An antibody Fv against a Streptomycetaceae anti-anti-sigma factor

The surface that this antibody covers on its target, an anti-anti-sigma factor from Streptomycetaceae, is built from helices and their adjoining loops. It includes a hydrophobic patch, a short run of acidic and hydroxyl-bearing side chains, a loop tyrosine and a flank rich in basic residues.

Target sequence: MPTPNADRPLRITTLTTPTPARVLHLAGEADYTSHHQLRMALAAALHDRPPLLVLDLSDLEFCDSTFLAELFRARSKAPGVPLVLATPGPQVRRLLDITGADQILTVTDSVPAAIEHHVMHIPEQHKHSTGDQLEP

Starting antibody: VH: QVKLVESGGGVVQPGRSLRLSCEASGFPFSIFNMHWVRQAPGKGLEWVAVIKEFTGKKYYADSVKGRFTISRDNSKNTVFMQMDSLRAEDTAVYYCHRAPLVPELTPAYWGQGTLVTVSS VL: DIQMTQSPSTLSASVGDRVTITCRASQSVDDYLAWYQQKAGKAPKLLIYKASSLQSGVPSRFSGSGSETDFTLTISSLQPDDVATYYCQQNDYYPLTFGQGTKVEIK

Antibody residues are marked HC for the heavy chain or LC for the light chain, and all others belong to the target. Numbering runs sequentially along each chain and follows no antibody convention. All structures and binding effects described here are predicted by computation, and none has been measured at the bench. Each variant makes one swap in the current lead, initially the starting antibody, and is compared with it.

The swap LC Y94L, in CDR-L3, is predicted to be strongly deleterious. The original tyrosine rests against target Y32, whereas with leucine the antibody cannot be placed reliably on the target. Leucine is hydrophobic but has no flat ring, so aromatic packing may matter here. The tyrosine stays.

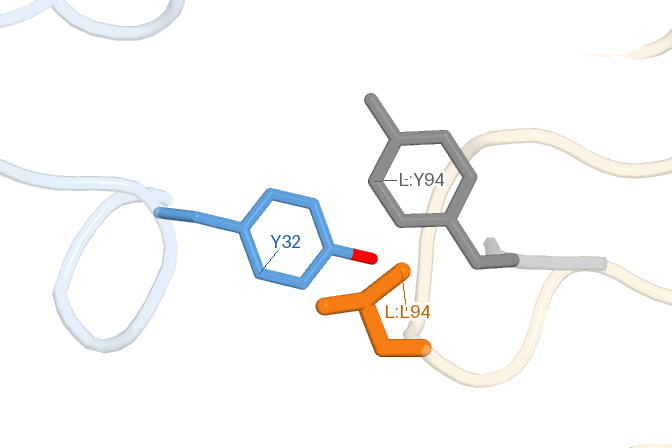
LC Y94L is shown beside target Y32, with the old side chain in gray, the new one in orange and the target residue in blue. The close-ups each come from a single predicted structure, whose polar contacts are dashed; the text goes by what most predictions agree on, which may be fewer bonds.

In the same loop, LC D92Y is also predicted to be strongly deleterious. The aspartate hydrogen-bonds to target H35 and H36 and forms a salt bridge with R39. The tyrosine variant yields no trustworthy model of the complex and is dropped. A bulky neutral ring is probably a poor substitute for a compact carboxylate among these polar partners.

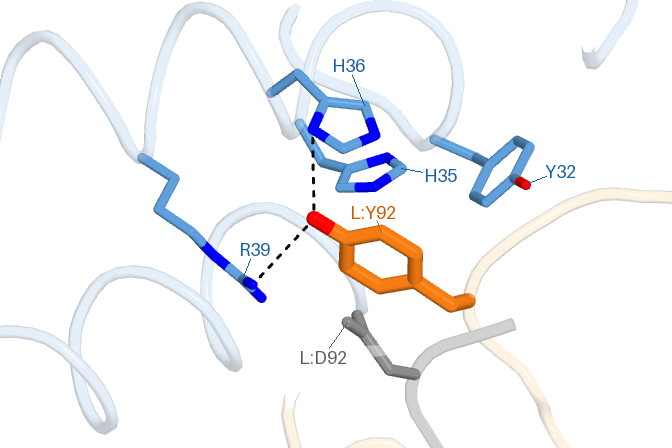
LC D92Y is shown with target Y32, H35, H36 and R39.

HC K52R, in CDR-H2, is predicted to be strongly beneficial. Lysine donates a hydrogen bond to target T66; arginine keeps that bond and adds a salt bridge to D64. Its broad guanidinium group can donate in several directions, which plausibly lets it serve both partners at once. Elsewhere, HC V102 gains contact with target L68. This variant becomes the current lead.

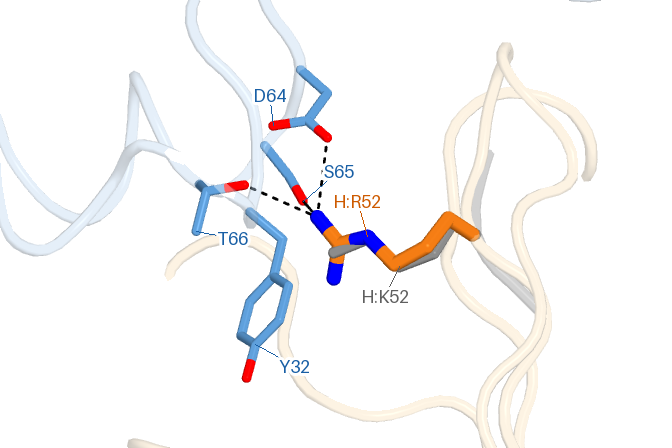
HC K52R is shown with target Y32, D64, S65 and T66.

A beneficial effect is predicted for HC V102P, in CDR-H3. Valine lies against target L68 and F72, and proline retains both while also reaching A69, although neighboring HC L101 loses its packing against S65. The compact ring may fit this helical face more closely, and may also stiffen the loop. The proline is carried forward alongside HC R52.

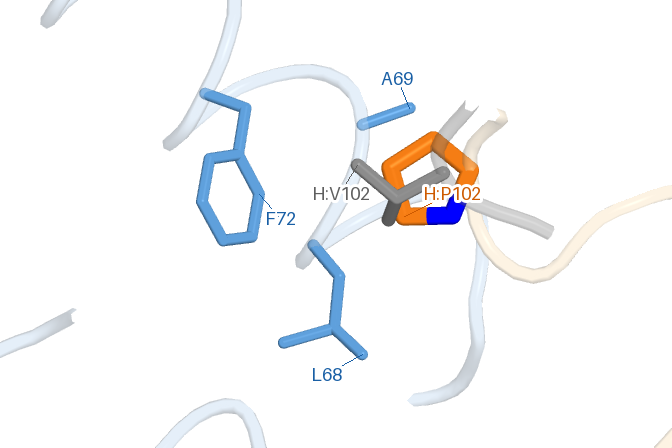
HC V102P is shown against target L68, A69 and F72.

The CDR-H1 swap HC N33L is predicted to be strongly deleterious. Asparagine hydrogen-bonds to target S65, while leucine, whose side chain cannot, leans on Y32 instead. HC R52 leaves target D64 and T66 for a salt bridge with E29, and HC F54 loses contact with D64. New packing by HC I31 on target L95 and HC V50 on target Y32 apparently cannot repay the damage to the polar network, so the current lead stands.

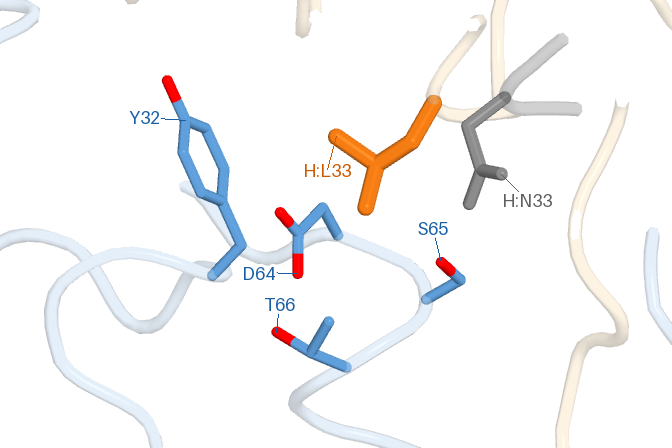
HC N33L is shown with target Y32, D64, S65 and T66.

For LC Y94P, the predicted effect is strongly deleterious. In the current lead, the tyrosine both packs against target Y32 and makes a backbone hydrogen bond with it. With proline, no dependable binding arrangement emerges. Proline removes the aromatic ring and the backbone NH and restricts the loop's shape, any of which could be responsible.

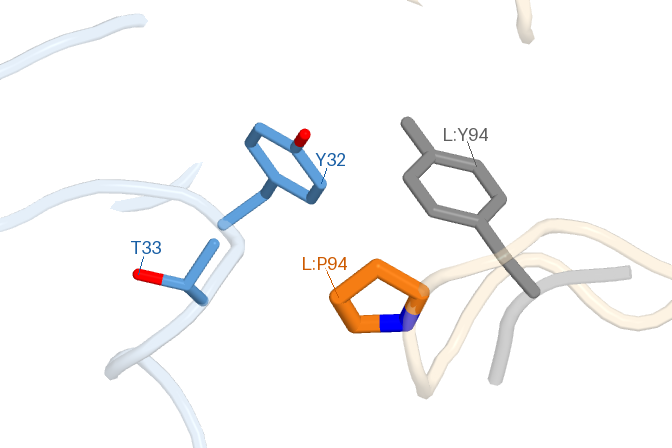
LC Y94P is shown near target Y32 and T33.

LC Y94L, now made in a lead carrying HC R52 and HC P102, is again predicted to be strongly deleterious. Leucine still touches target Y32, but the backbone hydrogen bond disappears and the antibody shifts on the target. HC R52 trades target D64 and T66 for E29 and D31, and HC E53 loses a hydrogen bond to S65. The tyrosine, which is retained, seems to help keep even the heavy chain in register.

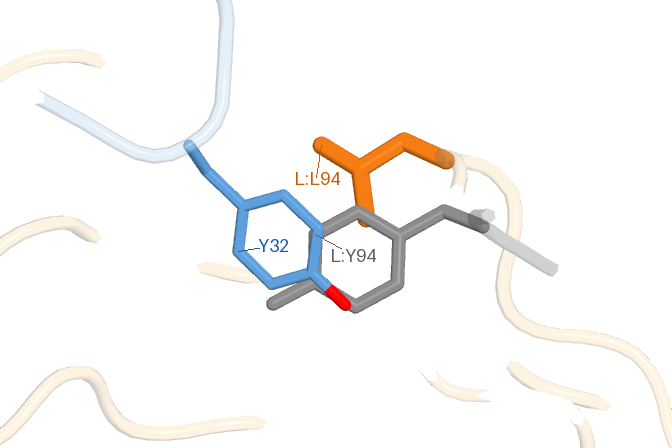
LC Y94L is shown next to target Y32.

The variant HC R52F is predicted to be strongly deleterious. Phenylalanine settles against target Y32 but can form neither the salt bridge to D64 nor the hydrogen bond to T66. HC L101 regains its packing on target S65, yet added packing appears to be worth much less than the arginine's polar bonds.

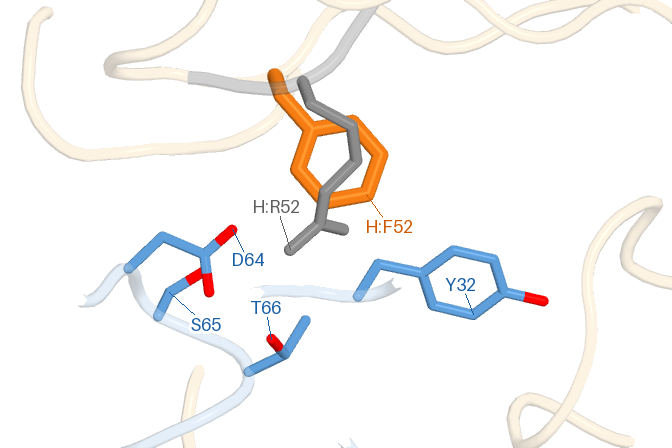
HC R52F is shown with target Y32, D64, S65 and T66.

Farther along CDR-H2, HC Y59L is predicted to be deleterious. Both side chains contact target Y32, but with leucine the antibody sits differently. HC N33 picks up target Y32 and a hydrogen bond to D64, HC I31 reaches L95, and HC E53 moves clear of the like charge on D64. Against these apparent gains, HC R52 loses its bonds to D64 and T66, which may be the deciding cost. The swap is not kept.

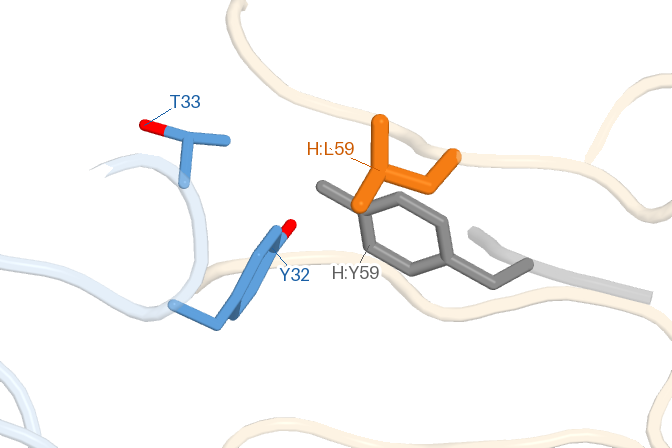
HC Y59L is shown beside target Y32 and T33.

A strongly deleterious effect is predicted for HC R52S. Serine, short and uncharged, contacts target Y32 in place of D64 and T66. The hydrogen bonds from HC E53 to target S65 and from the LC Y94 backbone to target Y32 also vanish, while HC I31, LC D30 and LC D92 gain contacts with L95, R73 and H36, respectively. Taken with lysine and phenylalanine, this result suggests that the position needs arginine's combination of charge, reach and bonding geometry.

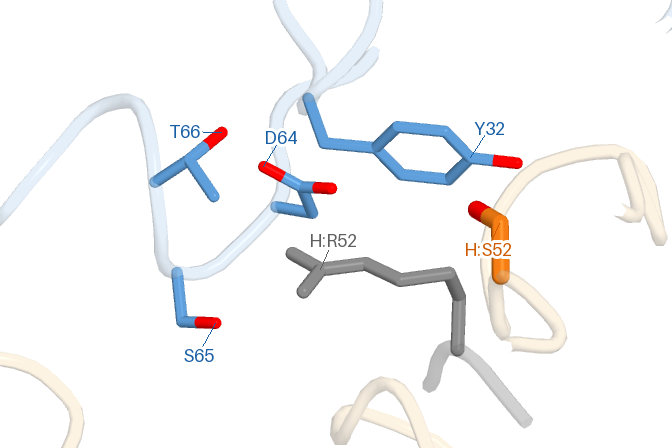
HC R52S is shown with target Y32, D64, S65 and T66.

HC A99E, at the start of CDR-H3, is predicted to be beneficial. Alanine makes no consistent contact with the target, and glutamate only grazes S65, so the contacts do not explain the gain. The swap joins HC K52R and HC V102P in the current lead.

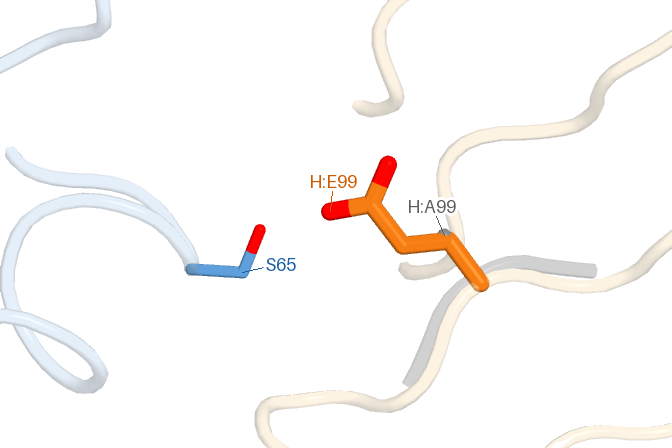
HC A99E is shown near target S65.

LC Y94K is predicted to be strongly deleterious. Where tyrosine provides packing and a backbone hydrogen bond to target Y32, lysine leaves the antibody's placement uncertain. A flexible charged chain thus joins leucine and proline as a poor replacement, consistent with a need for the aromatic ring.

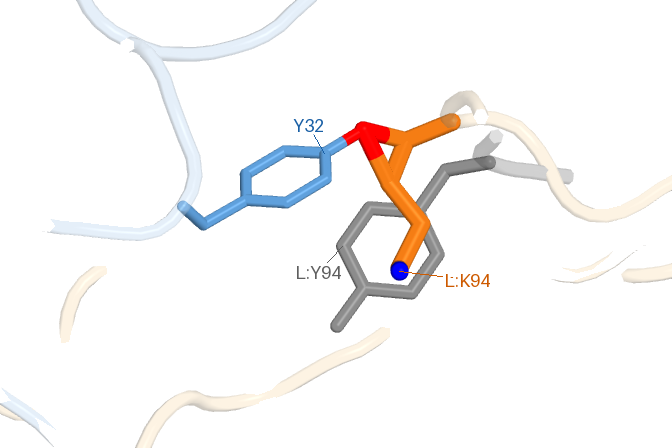
LC Y94K is shown with target Y32.

In CDR-H3, HC L101Q is predicted to be deleterious. Leucine lightly brushes target S65, L68 and T99. Glutamine sits more firmly on S65 and T99 but no longer reaches L68, and HC R52 gains contact with target Y32. One possible cost is the placement of a polar amide at the edge of the hydrophobic patch. Leucine remains in the current lead.

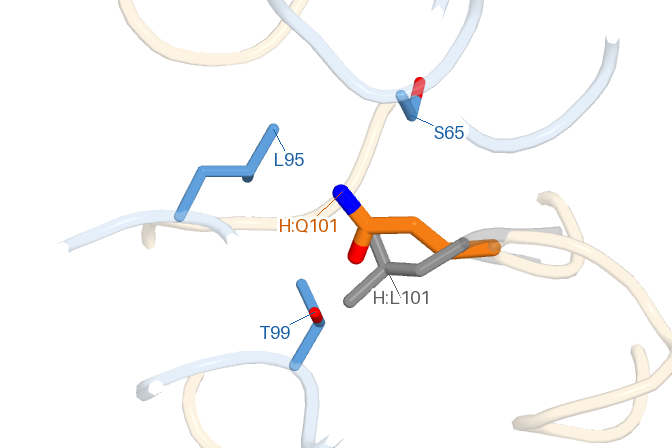
HC L101Q is shown with target S65, L95 and T99.

The CDR-H2 swap HC E53Q is predicted to be neutral. Glutamate hydrogen-bonds to the side chain and backbone of target S65, while lying close to the negative charge of D64. Glutamine preserves both bonds, removes the like-charge pairing and packs against D64 and S65, and HC R52 adds contact with target Y32. The hydrogen bonds therefore seem to matter more than the charge. The current lead keeps glutamate.

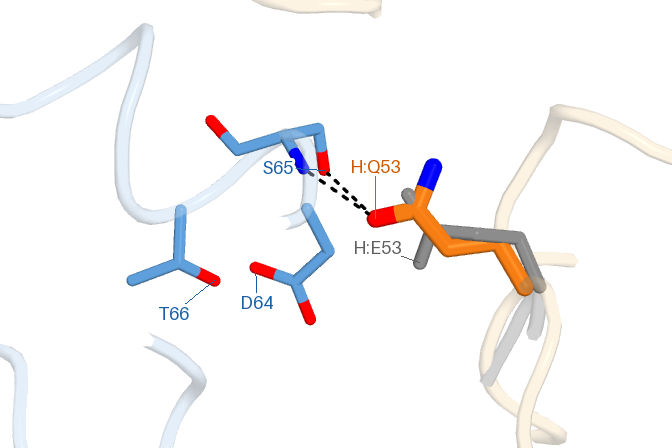
HC E53Q is shown with target D64, S65 and T66.

A neutral effect is likewise predicted for LC K50R, in CDR-L2. Lysine hydrogen-bonds to the backbone of target A69, whereas arginine lies against R73. One contact appears to offset the loss of the other, and the swap is not adopted.

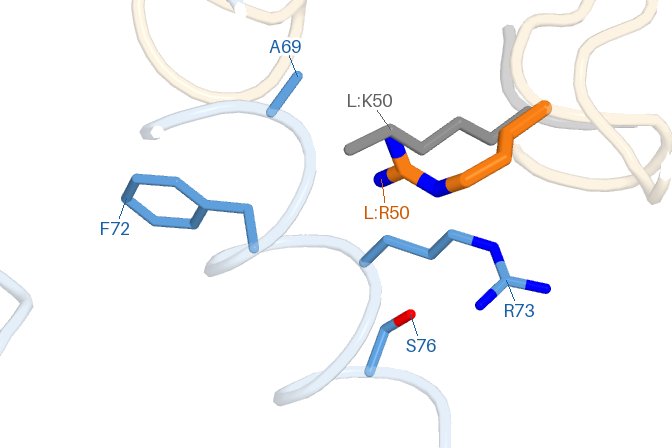
LC K50R is shown with target A69, F72, R73 and S76.

The best design overall carries HC K52R, HC V102P and HC A99E, with an unchanged light chain. Together these swaps are predicted to be strongly beneficial relative to the starting antibody, and the interface is modelled with confidence.

Final antibody: VH: QVKLVESGGGVVQPGRSLRLSCEASGFPFSIFNMHWVRQAPGKGLEWVAVIREFTGKKYYADSVKGRFTISRDNSKNTVFMQMDSLRAEDTAVYYCHREPLPPELTPAYWGQGTLVTVSS VL: DIQMTQSPSTLSASVGDRVTITCRASQSVDDYLAWYQQKAGKAPKLLIYKASSLQSGVPSRFSGSGSETDFTLTISSLQPDDVATYYCQQNDYYPLTFGQGTKVEIK

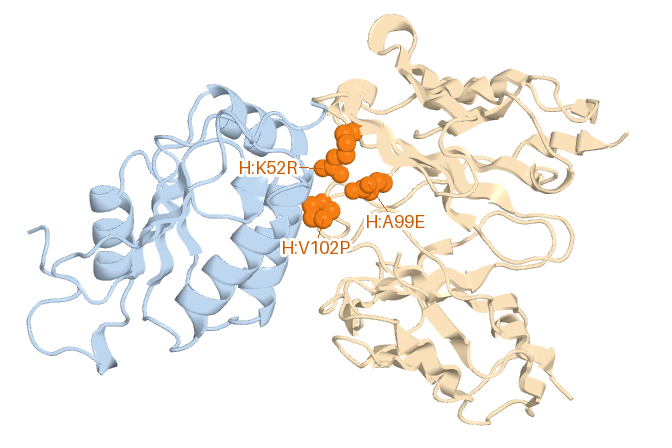
The whole final complex is shown with the target in pale blue, the antibody in pale orange and the side chains from HC K52R, HC A99E and HC V102P as orange spheres.

On this target, the predictions favor a precise polar match to D64, S65 and T66: arginine at HC 52, asparagine at HC 33, and glutamate or glutamine at HC 53. They favor tyrosines at LC 94 and HC 59 against target Y32, and aspartate at LC 92 facing H35, H36 and R39. Around the helix bearing target L68, A69 and F72, they prefer proline at HC 102 and leucine at HC 101. Glutamate is favored at HC 99, for reasons that remain unclear. The swaps to avoid are those that strip the aromatic rings from around target Y32 or exchange the central polar bonds for hydrophobic contact, especially when HC R52 is drawn away from D64 and T66.